Reading the interface of a minibinder against a DUF1810 protein

The target is a DUF1810 domain-containing protein from Sphingobacteriaceae, or possibly one domain of it: MKKICIESSMGLTRFLNAQNQTYLKALSELKAGRKGSHWMWYIFPQLKGLGHRAQYYGINGIDEATAYLDHPVLGKHLIEIATIILTIEGKTAIEIFGSPDNMKLRSSMTLFSRVPNAHPVFLHVLDKFFNGLPDDKTLDLLKNIPCSERLIDL

The starting design is a 70-residue minibinder: NEEEEEKELMEFLEELLPSDLEEILKKIKELFGEKIARIVEKALKKSSFSSAPEFFSFVMDKLEEYEYNQ

Computed backbone of the complex, before any changes:
Amino acid sequence: MKKICIESSMGLTRFLNAQNQTYLKALSELKAGRKGSHWMWYIFPQLKGLGHRAQYYGINGIDEATAYLDHPVLGKHLIEIATIILTIEGKTAIEIFGSPDNMKLRSSMTLFSRVPNAHPVFLHVLDKFFNGLPDDKTLDLLKNIPCSERLIDL
Amino acid sequence: NEEEEEKELMEFLEELLPSDLEEILKKIKELFGEKIARIVEKALKKSSFSSAPEFFSFVMDKLEEYEYNQ
């Protein structure tokens, strides 16, 4: 794999280190229907380059997002927690996450929905909370990321 | 640049959290300025954080909020 397109497994270590102590806290808060502490940047990662702070937790592109979902811990966590928010009834994304974390959710679910053969849960979150509308900024950035492995296959 | 500042903060927090509030605030002031350091100081008097990533994320949230309101 080319260094430019794919981070090493050590790159994903930043997410493992962050989630090791706090994933269960994040899961518990969402099961209660409301985010209450500071974990958005590493529990619902976003594409790097959106102009947000926390570039440290920015996903570098589709190849890293794919590696994230293929990771036995990180992929399971993301699918599990996305599934849990689908069970919350009678609340909007802003009521669950607050502003601007509701938009971080949209950006994160858009990114992971674009991974080839991605679990359908990410599109289901977009459908439920965002009328099926993805984050256009994320899609625009993904069009402009040169990942030779994916572009060459066509 | 922003990513280098963020890496420096995370490395600092991994070495020192939760051992020395004054040194943490001094580092935040050095990297991000007095206003952010004061915002963080006020929040730390009222709450605690369970990990360096959670505290880092709190600081990033305050930076984002501050910059949006400018």

The target site combines aromatic side chains (H38, W41, Y42, Y56, Y57) with positive charges (K25, K48, R53, K104), and the binder meets it mainly through helices 1 and 4. All structures and binding effects here are computed, and none is measured. Below, residues belong to the binder unless marked as the target's.

The first mutant carries E5→V, F32→S, E54→A and M60→E. Originally, E5 and E54 form salt bridges with target R53 and K25, F32 grazes target R53, and M60 rests against target W41, R53 and A54. Scored against the target, it shows a large loss in predicted affinity. No reliable pose emerges, though a charge at M60's packing site is a plausible cause.

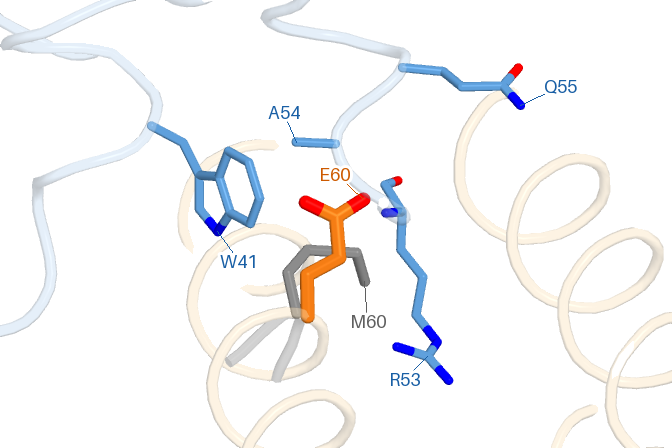
M60→E is shown with target W41, R53 and A54, the old side chain in gray, the new in orange and target residues in blue. Each close-up shows one of several predicted models, with close polar atoms joined by dashes; the text follows the consensus of the predictions, so the two can differ.

Next come F32→H, E64→Y and E67→D. E64 lies against target W41 and pairs with target K104, while E67 pairs with target R53. Computationally, this binder compares unfavorably with the start. H32 and D67 keep the old contacts, and Y64 meets target W41 and P100. Losing the charge at 64 may be the cost, even though D61 takes over its salt bridge.

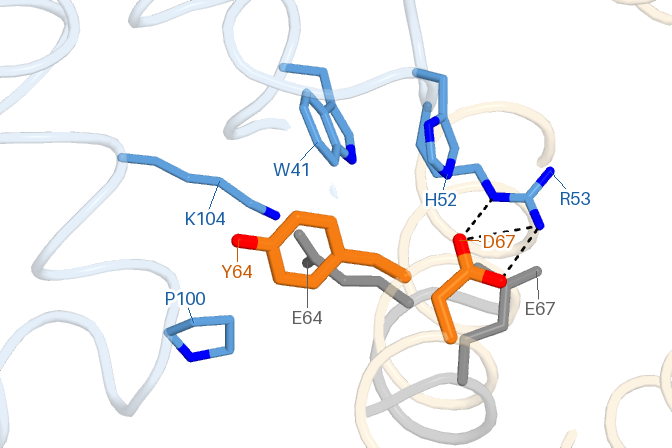
E64→Y and E67→D appear with target W41, R53, P100 and K104.

Another mutant combines E5→Q, S50→P, M60→V and E67→Y. E5, M60 and E67 all contact target R53, while loop residue S50 only skims the site. Predicted affinity decreases. None of the new residues holds target R53, which suggests that this arginine needs partners.

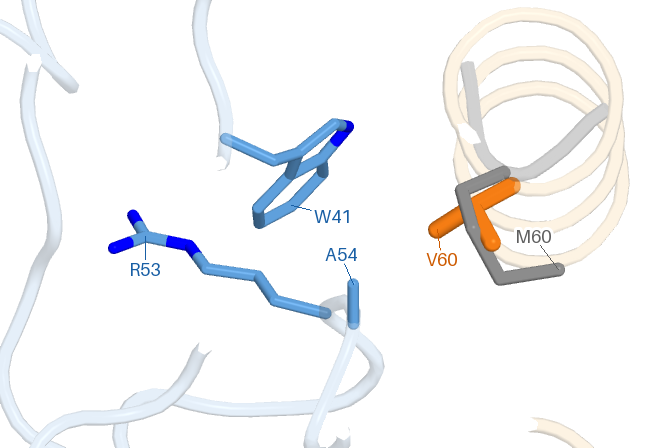
M60→V appears with target W41, R53 and A54.

F56→Y, D61→E, L63→H and E64→F all fall in helix 4. F56 touches target Y56 and Y57, D61 hydrogen-bonds to target H38 and W41, and L63 leans on target R53. The modelled result is a large loss in affinity. The new tyrosine bonds to the backbone of target Y56 and F64 packs broadly, but E61 misses target W41, and the salt bridges from 64 and 67 vanish. Added packing apparently cannot replace those polar links.

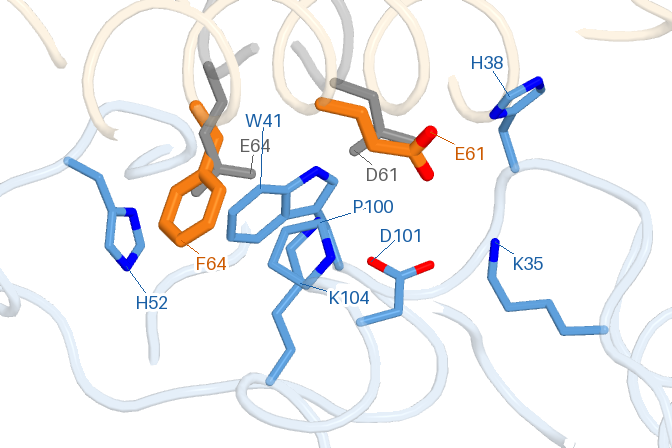
E64→F and D61→E appear with target H38, W41, D101 and K104.

In the mutant K7→D, S57→I, E67→Y, the old residues touch target Y56, H38 and R53, respectively. It is computed to bind much less favorably than the start. D7 nearly loses contact and Y67 finds no steady partner, while I57 reaches target W41, Y42 and Y57 as well. Those extra contacts may reflect crowding of a tight space, compounding the lost salt bridge.

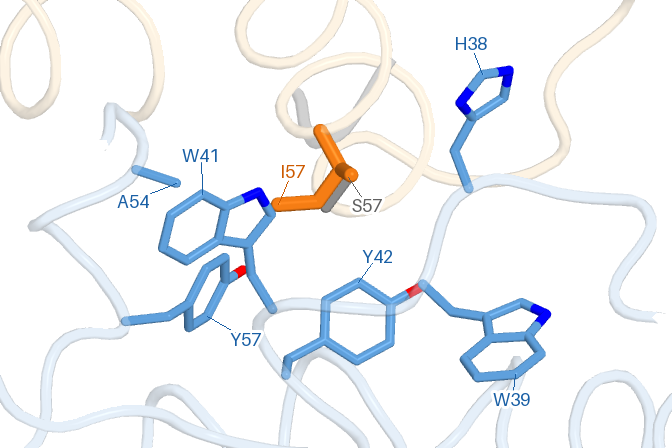
S57→I is drawn among target H38, W41, Y42 and Y57.

Now consider E3→L, M10→L and E54→Y. E3 pairs with target K48, M10 sits against target Y56, and E54 pairs with target K25. Expected affinity falls. L3 covers target Q55 and Y56, L10 keeps its partner, and Y54 lies against target T22, S37 and H38. P53 loses target Y42, so the bulky tyrosine may disturb nearby packing, although L10 could also contribute.

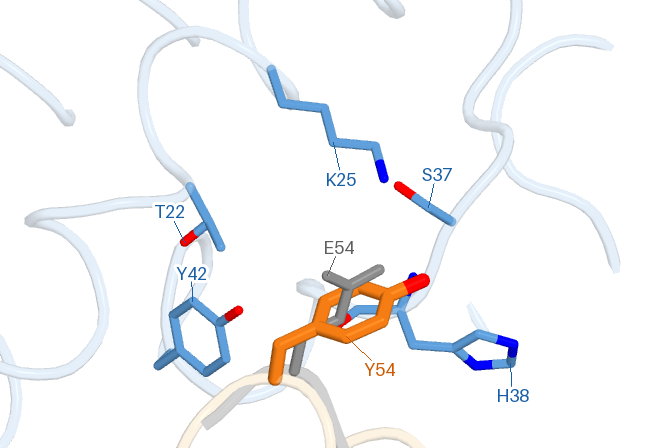
E54→Y appears with target T22, K25, S37 and H38.

E3→K, L63→F and E64→D replace the partners of target K48, R53 and K104. The prediction is a steep drop in affinity. F63 still meets target R53, and the shorter D64 trades its salt bridge for hydrogen bonds to target H52 and the R53 backbone. K3 places a positive charge near target K48, so repulsion probably contributes.

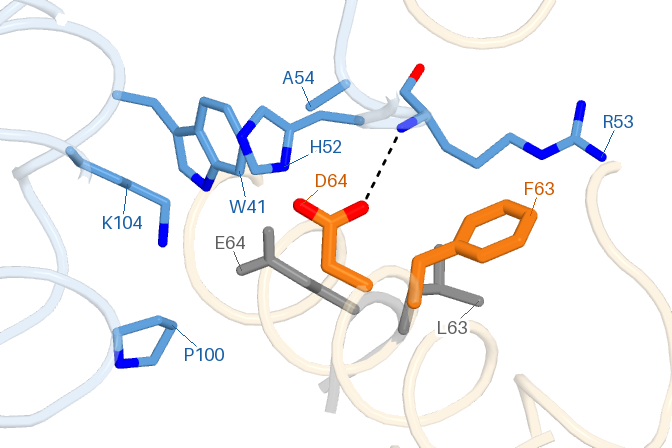
E64→D and L63→F appear with target W41, H52, R53 and K104.

The next mutant has E3→T, M10→L, P53→V and E64→H. Besides the positions already seen, it alters P53, which nestles against target A18 and Y42. In the model, it binds less well than the start. All four replacements keep their packing partners, but the salt bridges to target K48 and K104 disappear. Those losses, or the change from rigid proline, may be responsible.

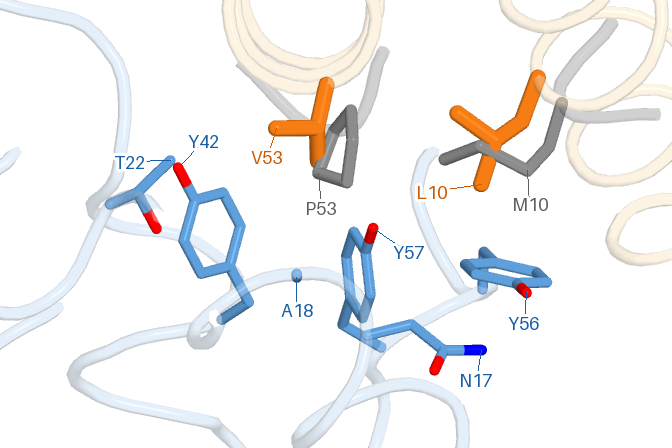
P53→V and M10→L appear with target A18, Y42 and Y56.

S50→N, S57→H, D61→A and E67→T follow. S50 is peripheral, S57 and D61 both contact target H38, and E67 holds target R53. Predicted affinity decreases sharply. The binder has no dependable placement, so one can only suspect the bulk at 57 and the removal of two interacting acids.

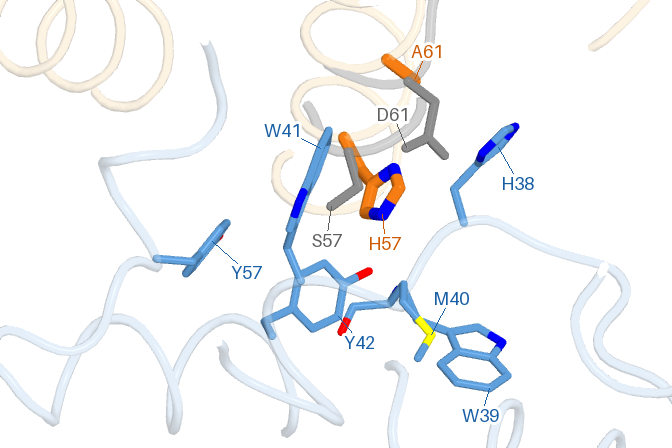
S57→H and D61→A appear with target H38, W41 and Y42.

Take E3→N, K7→I, S57→M and F58→N together. E3 and K7 contact target K48 and Y56, while S57 and F58 both touch target H38. The computed outcome is a large loss in affinity. N3 hardly engages, whereas I7 and N58 keep their partners. M57 extends to target W41, Y42, A54 and Y57, and M60 loses target W41, suggesting that a large residue at 57 displaces its neighbors.

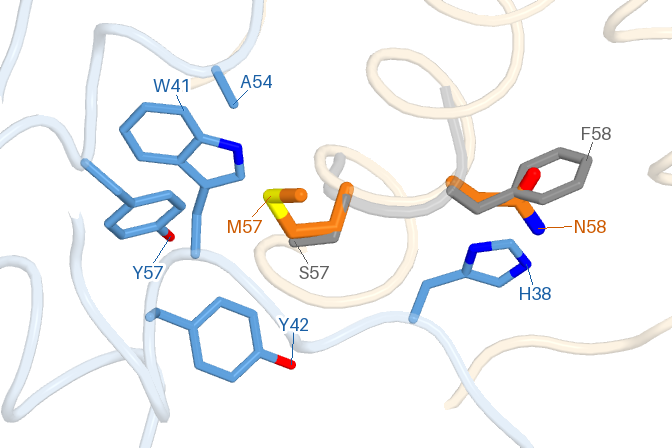
S57→M and F58→N appear with target H38, W41, Y42 and Y57.

S51→N, P53→E, F58→H and M60→D alter residues resting on target Q21, Y42, H38 and W41, respectively. Computationally, this binder compares very unfavorably with the start. There is no trustworthy pose to inspect, but acids at 53 and 60 would probably pay heavily to shed water where nonpolar residues used to pack.

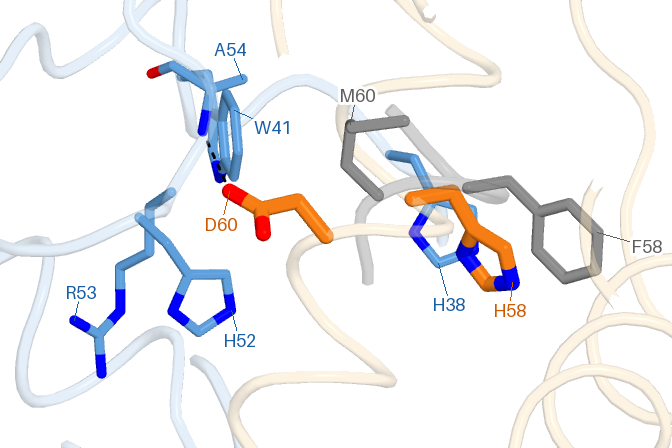
M60→D and F58→H appear with target H38, W41 and R53.

E54→D, F58→A and E64→D shorten the side chains that reach target K25, H38 and K104. Modelled affinity declines. A58 still touches target H38, but D54 only brushes the site and D64 turns to the backbone of target R53. The shorter acids seem unable to reach their lysines, although D61 picks up target K104.

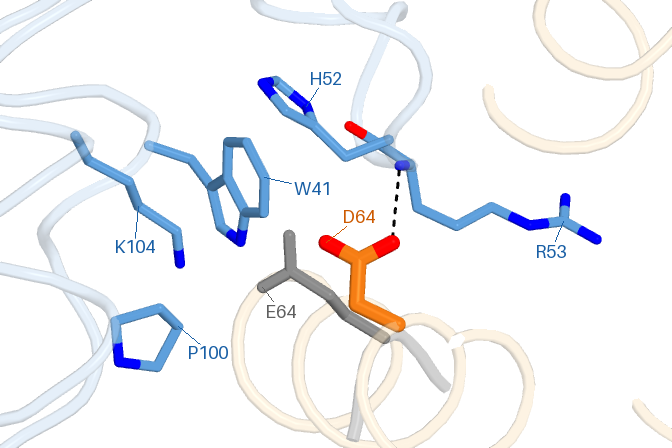
E64→D appears with target W41, H52, R53 and K104.

Next are E3→L, S47→E and E67→D. E3 and E67 pair with target K48 and R53, while loop residue S47 has no steady partner. Scored against the target, the mutant shows a gain in predicted affinity. L3 lies against target Q55 and Y56, E47 hydrogen-bonds to target H38, and D67 retains its salt bridge. F49 also settles against target H38, while E5 loses target R53. Added packing and the loop's hydrogen bond may both help, but no edit is isolated. All three carry forward into the best design so far.

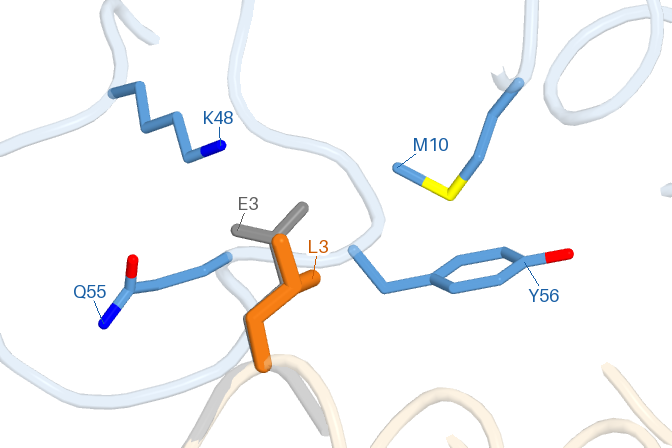
E3→L appears with target K48, Q55 and Y56.

On that design come E6→K, S51→N, S57→A and D61→S. E6 hydrogen-bonds to the backbone of target A54, Q55 and Y56, S51 skims target Q21 and T22, and S57 and D61 contact target H38. The mutant is computed to bind far less favorably than the best design so far. N51 changes little and A57 adds target Y42, but K6 bonds only to target A54 and S61 only to target W41. Thinning both hydrogen-bond networks is the likely cause, since lysine cannot accept bonds from backbone amides as glutamate does.

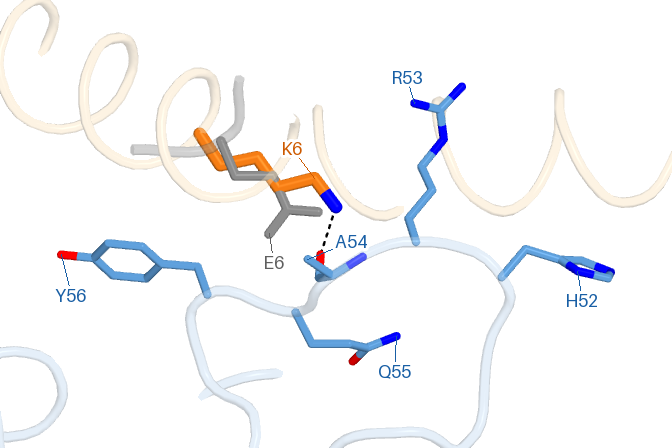
E6→K appears with target A54, Q55 and Y56.

Another mutant carries K7→E, E54→L, S57→G and F58→M. K7 touches target M10 and Y56, the other three touch target H38, and E54 also pairs with target K25. Predicted affinity increases over the best design so far. E7 stays on target Y56 and M58 on target H38, while L54 spreads across target T22, K25, H38 and W39. The backbone of P53 gains a hydrogen bond to target Y42, though E47 loses its own to target H38. Glycine may let the helix sit closer while leucine supplies nonpolar contact. All four edits carry forward.

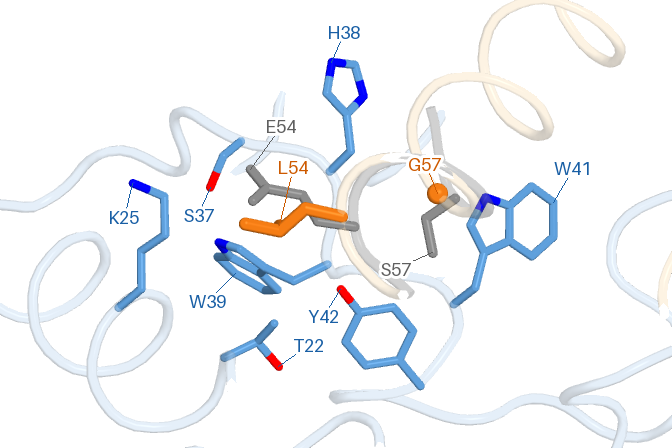
E54→L and S57→G appear with target T22, K25, H38, W39 and Y42.

E2→K, E6→Q, D61→G and E64→S then replace four acids. E2 touches target H52, E6 bonds to the target backbone, D61 bonds to target H38 and W41, and E64 pairs with target K104. The prediction is a large loss in affinity against the best design so far. No convincing pose is found, plausibly because several polar anchors go at once.

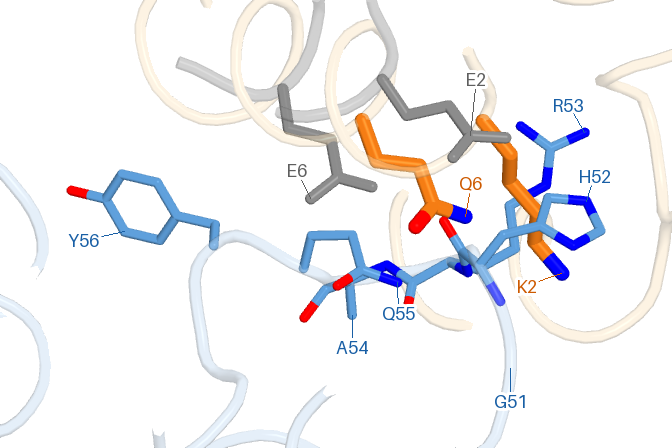
E6→Q and E2→K, laid onto the earlier design's pose, appear with target H52, A54, Q55 and Y56.

The best design overall carries E3→L, K7→E, S47→E, E54→L, S57→G, F58→M and E67→D, and is predicted to bind far better than the start, with a confidently modelled interface: NELEEEEELMEFLEELLPSDLEEILKKIKELFGEKIARIVEKALKKESFSSAPLFFGMVMDKLEEYDYNQ

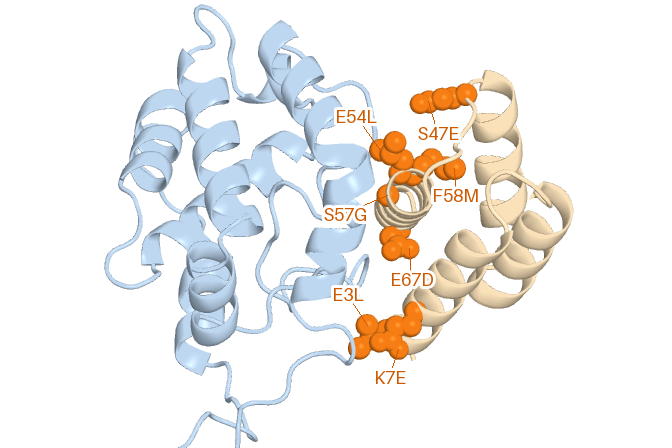
The whole final complex shows the target in pale blue, the binder in pale orange and the changed side chains as orange spheres.

For this target, the predictions favor a few precisely placed acids: E6 on the backbone of target A54 to Y56, D61 at target H38 and W41, a full-length glutamate at 64 for target K104, and either acid at 67 for target R53. Around them they favor nonpolar packing, with L3, M10 and F56 on target Y56, P53 on target Y42, F49, L54 and M58 on target H38, M60 on target W41, and L63 along target R53. Position 57 appears best kept very small, and the salt bridges from 3, 5 and 54 seem dispensable.

The predictions disfavor positive charge at 3 or 6, acids at 53 or 60, bulk at 57, and replacement of D61 or E64. Because every mutant combines several edits, each of these preferences remains an inference.